Sequence changes in a minibinder against a DUF192 domain-containing protein

The target is a DUF192 domain-containing protein from a Dehalococcoidia bacterium.

Target sequence: MSLKGHAFVLEIAATPAERARGLMHRESLAENAGMLFVFPQESHLNFWMKNTLISLDILYMDSAGVVVDIQTMVPQPGVPDSELRHYPSAAPAQYALEINAGLAESLGFAVGNQAYFR

Starting binder sequence: GAQVFTEEDLEYLEKYAENGDFDDLVEEFEDFDEEFDDEEEAASMAWLYMLILLILIKKVKKKDPEKAKKLEKIYSRLDDKLDKLFDKIEKLEQ

The two are predicted to dock like this:
């Protein structure tokens, strides 16, 4: 996958169990690594940082691969699940990309950017 | 991070949770069994039950703290089971 000419090597979370697990318990990601969450249809998506040890940028993308929302998510160690912060998408999306926090800003990613899958 | 329920899912899950008899729902969650043939199916079901429980816990916590404690105990057992299922699924994929 590439975005604004920057290529990423992604793990794919396409099943309900894979999406529920996400990047839980990961201690690090390589600079150009990440996870692409693939949904069967466009909807308002919602993510949390349950069991997630590293800070992440999340980029929500619509069915055409256009970025519709970008947020930075931080770990909440010791917080009960019922109190965890949620990060809902600002618009309907069919994909979510998680990468190391700060990359969206440093690489100039913005709403309206077009992602290219394969 | 990880996916949690969407806003569209929330309407459905709240309707399901509110229309169910509390005692019947608790029995269903307590009877959840590890004997699924497919670890991904088991993980998906445990996850669905945990999302329903989060909604129920929020709704009853102030009104009936004893029910909330019972639901939180079930949630914790499902959470532990889910982590073990994730580990099994990851090992099978490697």
């Amino acid at each position: 996958m590439s975005l604004k000419g920057h290529a990423f090597v992604l793990e794919i979370a396409a099943t309900p169990a894979e999406r529920a697990r996400g990047l839980m318990h990961r201690e690090s990601l390589a600079e150009n690594a990440g996870m692409l969450f693939v949904f069967p249809q466009e909807s308002h998506l919602n993510f949390w940082m349950k069991n997630t040890l590293i800070s992440l940028d999340i980029l929500y993308m619509d069915s055409a691969g256009v970025v519709v929302d970008i947020q930075t998510m931080v770990p909440q160690p010791g917080v009960p699940d019922s109190e965890l912060r949620h990060y809902p998408s600002a618009a309907p999306a069919q994909y979510a990309l998680e990468i190391n926090a700060g990359l969206a800003e440093s690489l100039g990613f913005a709403v309206g950017n077009q992602a290219y899958f394969r | 991070g990880a996916q949690v329920f969407t806003e569209e899912d929330l309407e459905y899950l709240e309707k399901y949770a509110e229309n169910g008899d509390f005692d019947d729902l608790v029995e269903e969650f307590e009877d959840f069994d590890e004997e699924f043939d497919d670890e991904e199916e088991a993980a998906s079901m445990a996850w669905l039950y945990m999302l329903i429980l989060l909604i129920l816990i929020k709704k009853v916590k102030k009104k009936d703290p004893e029910k909330a404690k019972k639901l939180e105990k079930i949630y914790s057992r499902l959470d532990d089971k889910l982590d073990k299922l994730f580990d099994k699924i990851e090992k099978l994929e490697q």

All structures and effects of sequence changes here come from computational prediction, not measurement.

The first mutant, Q3Y/E8V/Y75F, is examined for binding, and the prediction is a large loss relative to the starting design, which remains the incumbent. Binder Gln3, in the N-terminal strand, lies against target Arg19, Phe39 and Phe47. Binder Tyr75 hydrogen-bonds to target Asp81, while Glu8 only grazes target Ser43. The mutant cannot be placed reliably on the target. Removing the Tyr75 hydroxyl or fitting tyrosine at position 3 could each be costly, but their effects are not separated.

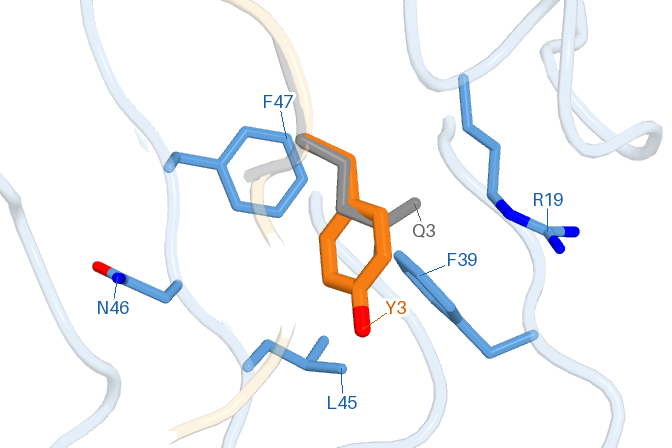
Q3Y beside target Arg19, Phe39 and Phe47, with the old side chain in gray, the new one in orange and target residues in blue. Here and below, any dashes link polar atoms that lie close in one sampled model; the text goes by what most predictions agree on, which may be fewer bonds.

Mutant F86D is predicted to be strongly affinity-lowering. Binder Phe86, in helix 4, rests on target Ala20 and Arg21, and with aspartate there no dependable complex emerges. The likely reason is that a small, charged side chain cannot cover the nonpolar surface offered by an alanine and the stem of an arginine.

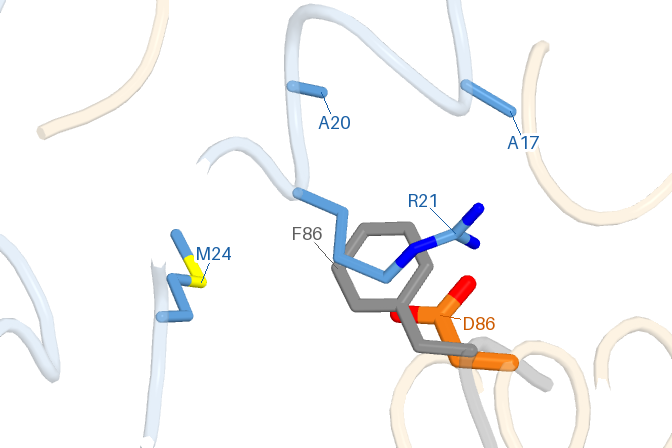
F86D with target Ala17, Ala20, Arg21 and Met24.

With K58Q present, the binder's hold on the target is expected to stay about the same. Binder Lys58, in helix 3, just reaches target Ser82, whereas glutamine hydrogen-bonds to that residue's backbone. Meanwhile the binder's strand gives up contacts with target His86 and Asn46, which may offset the new bond. The incumbent keeps its lysine.

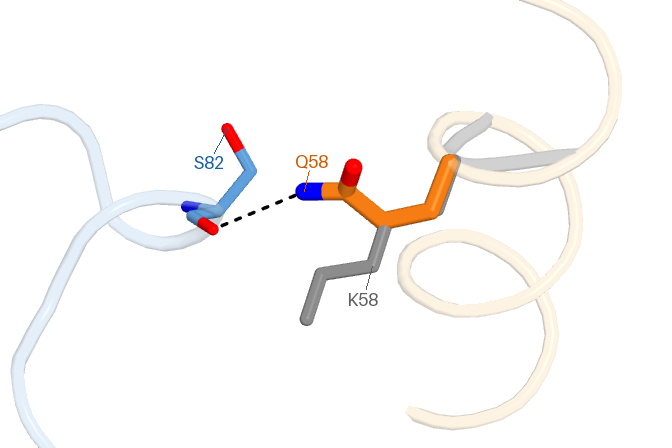
K58Q with target Ser82.

Predicted binding by E8V/L54G/E93R trails the incumbent's by a wide margin. Binder Leu54, in helix 3, sits against target Trp48, Asp81 and Ser82, and glycine both deletes that side chain and tends to destabilize helices. Binder Glu93 lies near target Glu18, so arginine looks sensible on charge grounds, but any benefit is hidden in a mutant with no trustworthy docking arrangement.

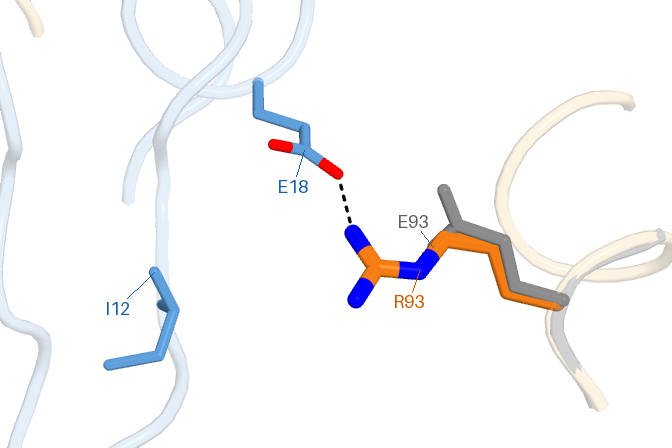
E93R with target Ile12 and Glu18.

For A2G, the computed binding result is parity with the incumbent, and the change is not kept. Binder Ala2 makes a backbone-to-backbone hydrogen bond with target Trp48, and glycine does likewise. The alanine methyl group apparently adds little.

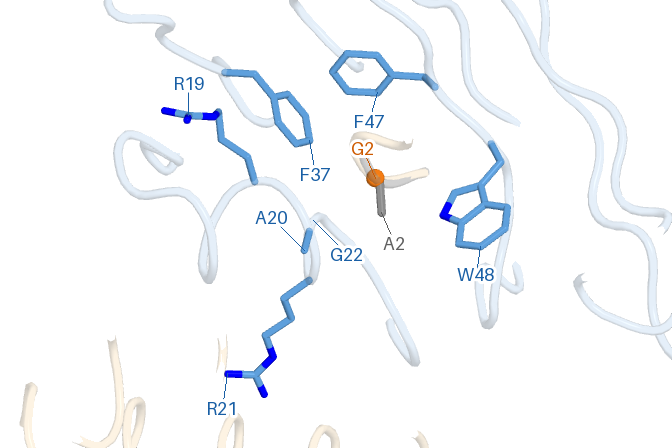
A2G among target residues including Arg19, Ala20, Phe47 and Trp48.

Mutant T6N/E40A/L54E is modelled as sharply affinity-lowering. In the incumbent, binder Thr6 leans on target His44 and Leu45, and binder Glu40 hydrogen-bonds to target Thr15. The mutant's position is too uncertain to read new contacts. Replacing binder Leu54 with a carboxylate next to target Trp48 and the acidic Asp81 is a plausible culprit, though the other changes may contribute.

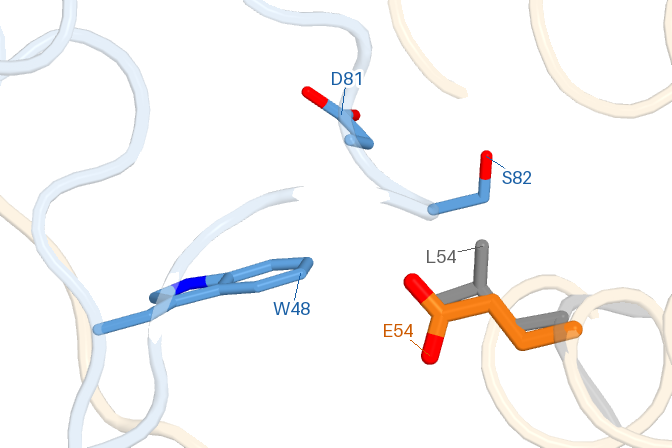
L54E, overlaid on the incumbent's pose, with target Trp48, Asp81 and Ser82.

With F5Y/F86R/E93D in place, the binder's hold is predicted to loosen. Binder Tyr5 pairs its backbone with target Asn46 and adds a hydrogen bond to target His86, while Asp93 no longer sits close to target Glu18. Both look helpful. Binder Arg86, however, keeps only the contact with target Ala20 and loses target Arg21. Together with F86D, this suggests that neither charge substitutes well for the ring.

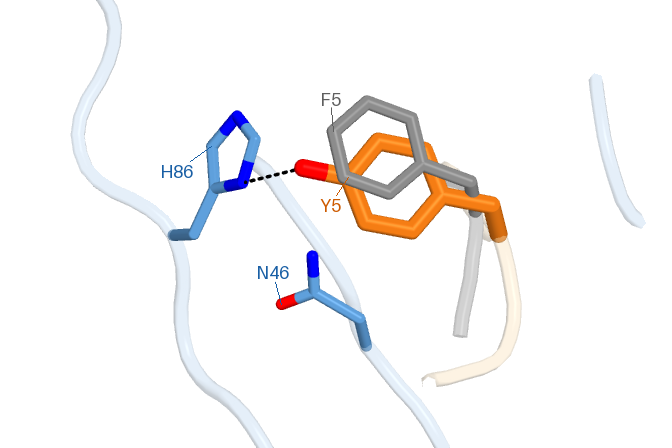
F5Y with target Asn46 and His86.

Modelled binding by I89L resembles that of the incumbent, which stays. Either side chain at this helix 4 position merely brushes target Ala17, so exchanging similar hydrophobic shapes probably has little to act on.

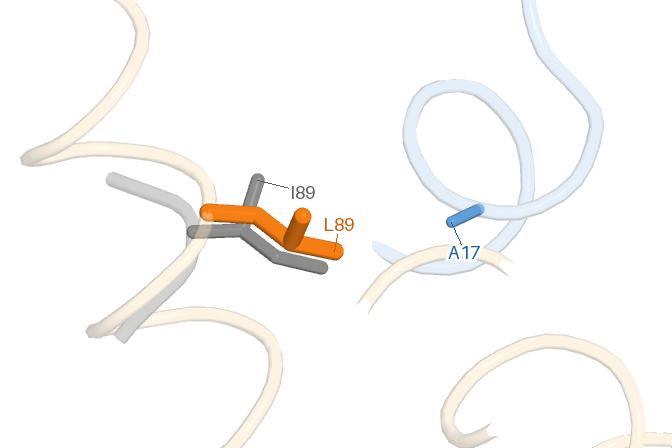
I89L with target Ala17.

When Q3L/V4W/E8L is examined for binding, the prediction is a tie, so it is set aside. Binder Leu3 meets the same target residues as glutamine did, suggesting that the amide is dispensable. Binder Trp4 retains valine's contacts with target Asn46, Trp48 and His86 but not Phe47, and binder Leu8 stays peripheral. A new salt bridge from binder Asp87 to target Arg21 may balance contacts lost by binder Phe5 and Thr6.

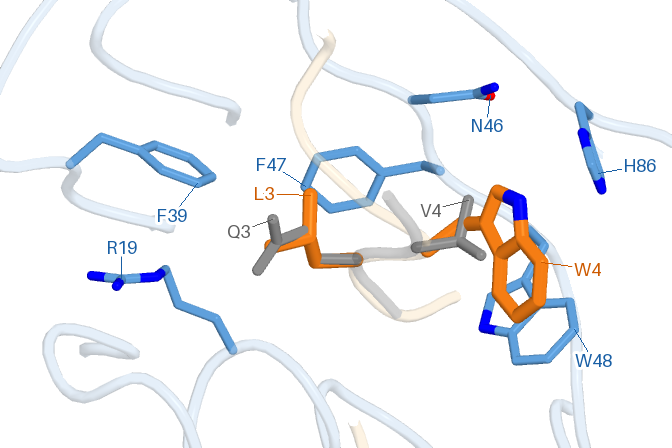
Q3L and V4W with target Arg19, Phe39, Asn46, Phe47, Trp48 and His86.

Mutant Q3F is predicted to be affinity-enhancing and becomes the incumbent. Binder Phe3 keeps the backbone hydrogen bond to target Arg19 and the packing against Arg19, Phe39 and Phe47, and now also reaches target Leu45. Nearby, binder Ala2 meets target Met24 and binder Phe5 pairs backbones with target Asn46, although binder Val4 and Thr6 shed some packing. This change stands alone, so it earns the credit. A nonpolar ring presumably fills this largely hydrophobic pocket better than glutamine.

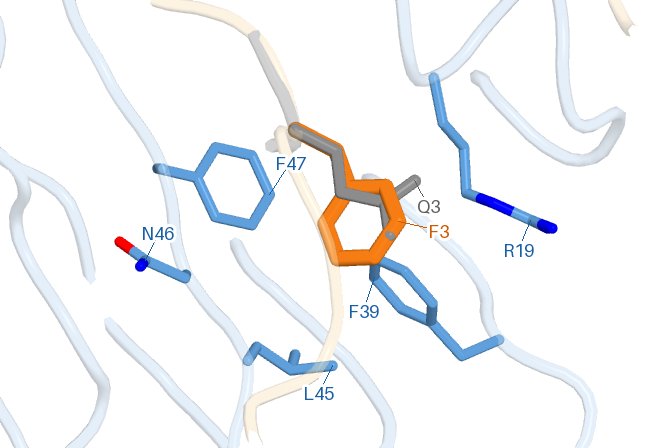
Q3F with target Arg19, Phe39, Leu45 and Phe47.

Once A2N/F5Y/D9E is added, the binder's hold is expected to tighten, and all three changes are carried forward. Binder Asn2 preserves the backbone pairing with target Trp48 and adds hydrogen bonds to Trp48 and the backbone of target Lys50, plus packing against target Ala20. Binder Tyr5 hydrogen-bonds to target His86, where phenylalanine simply packed. Position 9 has no consistent target contact before or after. Elsewhere, binder Trp47 gains target Met24 and Lys50, and binder Asp87 forms a salt bridge with target Arg21. The new polar contacts could explain the gain, but no single change is isolated.

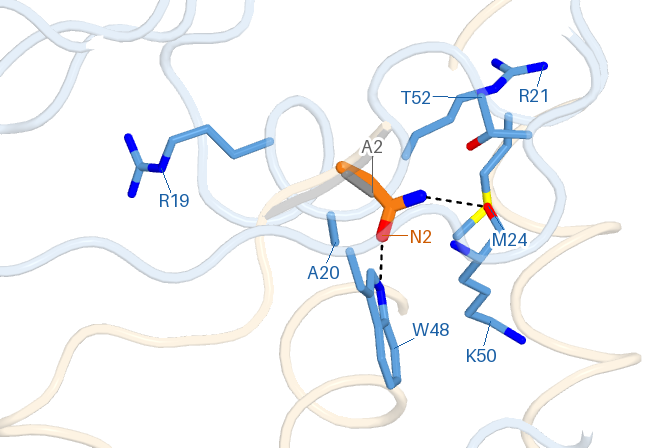
A2N with target residues including Ala20, Met24, Trp48 and Lys50.

Computed binding by L10H/L51Q/A68L surpasses the incumbent's, so this mutant takes over. Binder positions 10 and 68 make no lasting contact with the target in either form, and Gln51 in helix 3 only skims target Trp48. Binder Val4 regains target His86, and binder Glu40 bonds to the backbone of target Ala17 while escaping the like charge of target Glu18. The changed residues' own contacts do not explain the gain, though a subtle adjustment of the helices might.

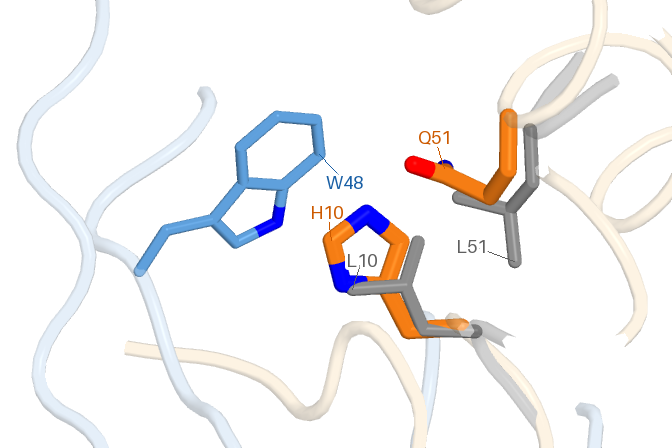
L51Q and L10H with target Trp48.

Binding is next examined for N2G, and the predicted result is roughly level with the incumbent, which retains Asn2. Glycine keeps only the backbone pairing with target Trp48. The asparagine's additional hydrogen bonds and packing therefore seem to count for little here, a reason for caution in crediting them with the earlier gain.

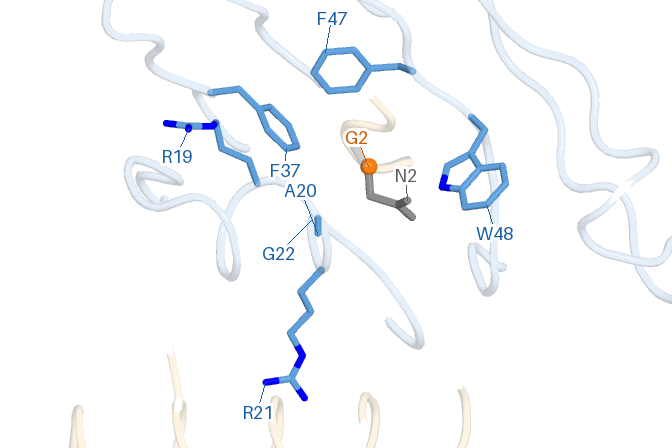
N2G among target residues including Arg19, Ala20, Phe47 and Trp48.

Mutant F3E is computed to lower affinity severely. Binder Glu3 keeps the backbone bond to target Arg19 and even forms a salt bridge with it, but loses the ring's contacts with target Leu45 and Phe47. The ion pair apparently cannot repay the lost packing and the cost of moving a charge out of water.

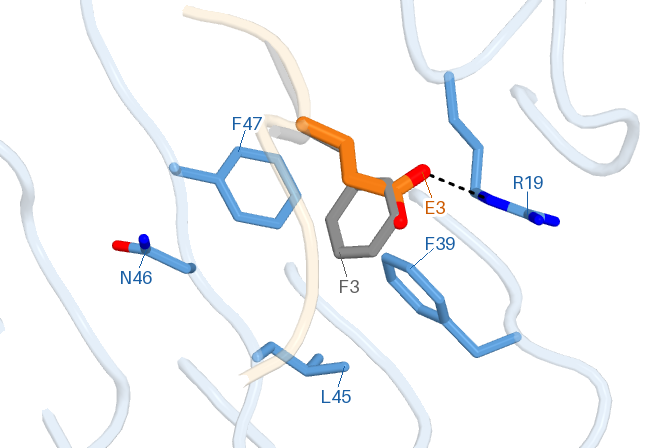
F3E with target Arg19, Phe39, Leu45 and Phe47.

Given F3Y/L54A/F86E, the binder's hold is predicted to loosen drastically. Binder Phe3 gains a hydroxyl, Leu54 is cut short beside target Trp48, and Phe86, which by now covers target Ala17, Ala20, Arg21 and Met24, turns acidic. No credible bound arrangement results. That agrees with earlier losses involving these positions without showing which matters most.

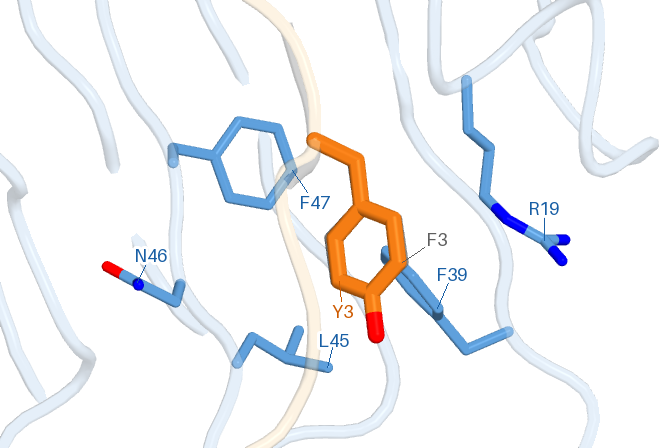
F3Y with target Arg19, Phe39, Leu45 and Phe47.

Predicted binding by F3Y/Y5L/E93F falls far behind the incumbent's. Binder Tyr3 stays in the pocket but loses target Leu45. Binder Leu5 retains a hydrogen bond to target Asn46 but loses the backbone pairing and packing, and Phe93 finds no stable partner. Binder Thr6 and Glu7 also release target Ser43 and His44, as though the strand's end were peeling away. Every mutant with Tyr3 fares badly, hinting that the pocket dislikes the hydroxyl, but tyrosine is never tried there alone.

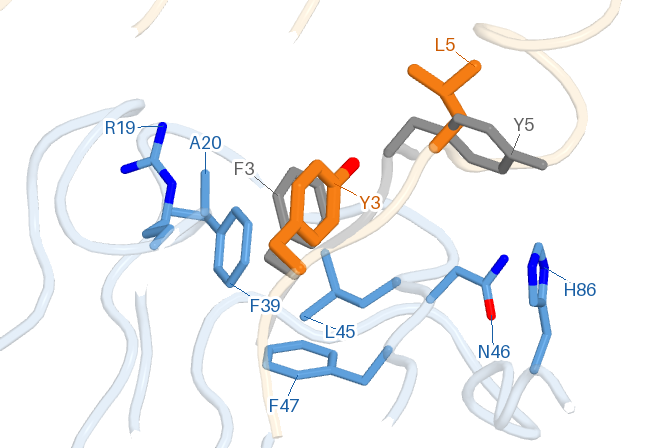
F3Y and Y5L with target residues including Phe39, Leu45, Asn46, Phe47 and His86.

For Y5N, the binding prediction is parity, and the incumbent stands. Binder Asn5 gives up the ring's packing against target Asn46 but preserves the backbone pairing, which suggests that the main chain matters more than the ring at this position.

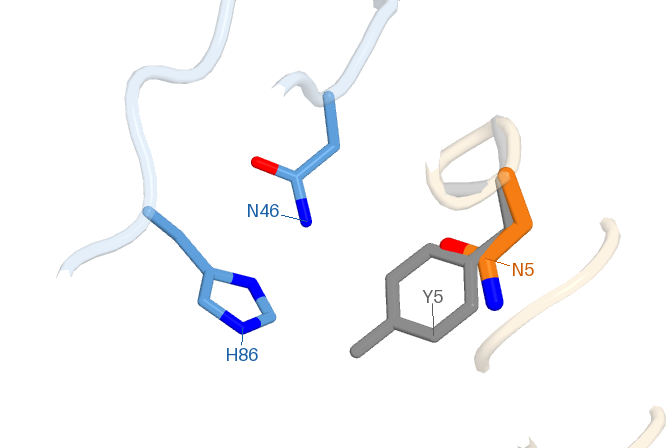
Y5N with target Asn46 and His86.

The best design overall carries A2N/Q3F/F5Y/D9E/L10H/L51Q/A68L. Its predicted binding is far better than the starting design's, and its interface is modelled with confidence.

Final binder sequence: GNFVYTEEEHEYLEKYAENGDFDDLVEEFEDFDEEFDDEEEAASMAWLYMQILLILIKKVKKKDPEKLKKLEKIYSRLDDKLDKLFDKIEKLEQ

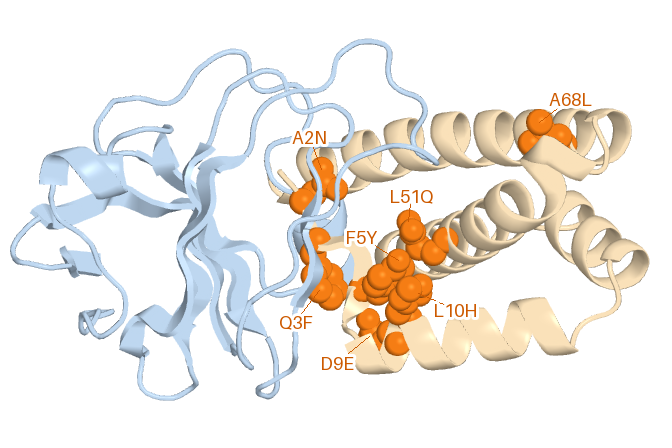
The final complex, with the target in pale blue, the binder in pale orange and side chains that differ from the start as orange spheres.

The predictions favor a binder whose N-terminal segment hydrogen-bonds, backbone to backbone, with target Leu23, Trp48, Arg19, Asn46 and His44. Binder position 3 shows the clearest route to a gain: phenylalanine against target Phe39, Leu45 and Phe47. Its neighbors are more forgiving while the backbone pairing survives, with alanine, glycine or asparagine accepted at position 2 and phenylalanine, tyrosine or asparagine at position 5.

On the helices, the predictions favor keeping binder Phe86 over target Ala20 and Arg21 and, on less direct evidence, Leu54 against target Trp48. The best design also retains binder Trp47 against target Met24 and Trp48, binder Tyr75 bonded to target Asp81, and acidic residues facing target Lys50 and Arg21, though none of these is tested alone. The things to avoid are an acid at binder position 3 or 86, and probably also tyrosine at 3, arginine at 86 and a small or charged residue at 54. In these models, an extra hydrogen bond or salt bridge is no guarantee of a gain, least of all when it costs hydrophobic packing.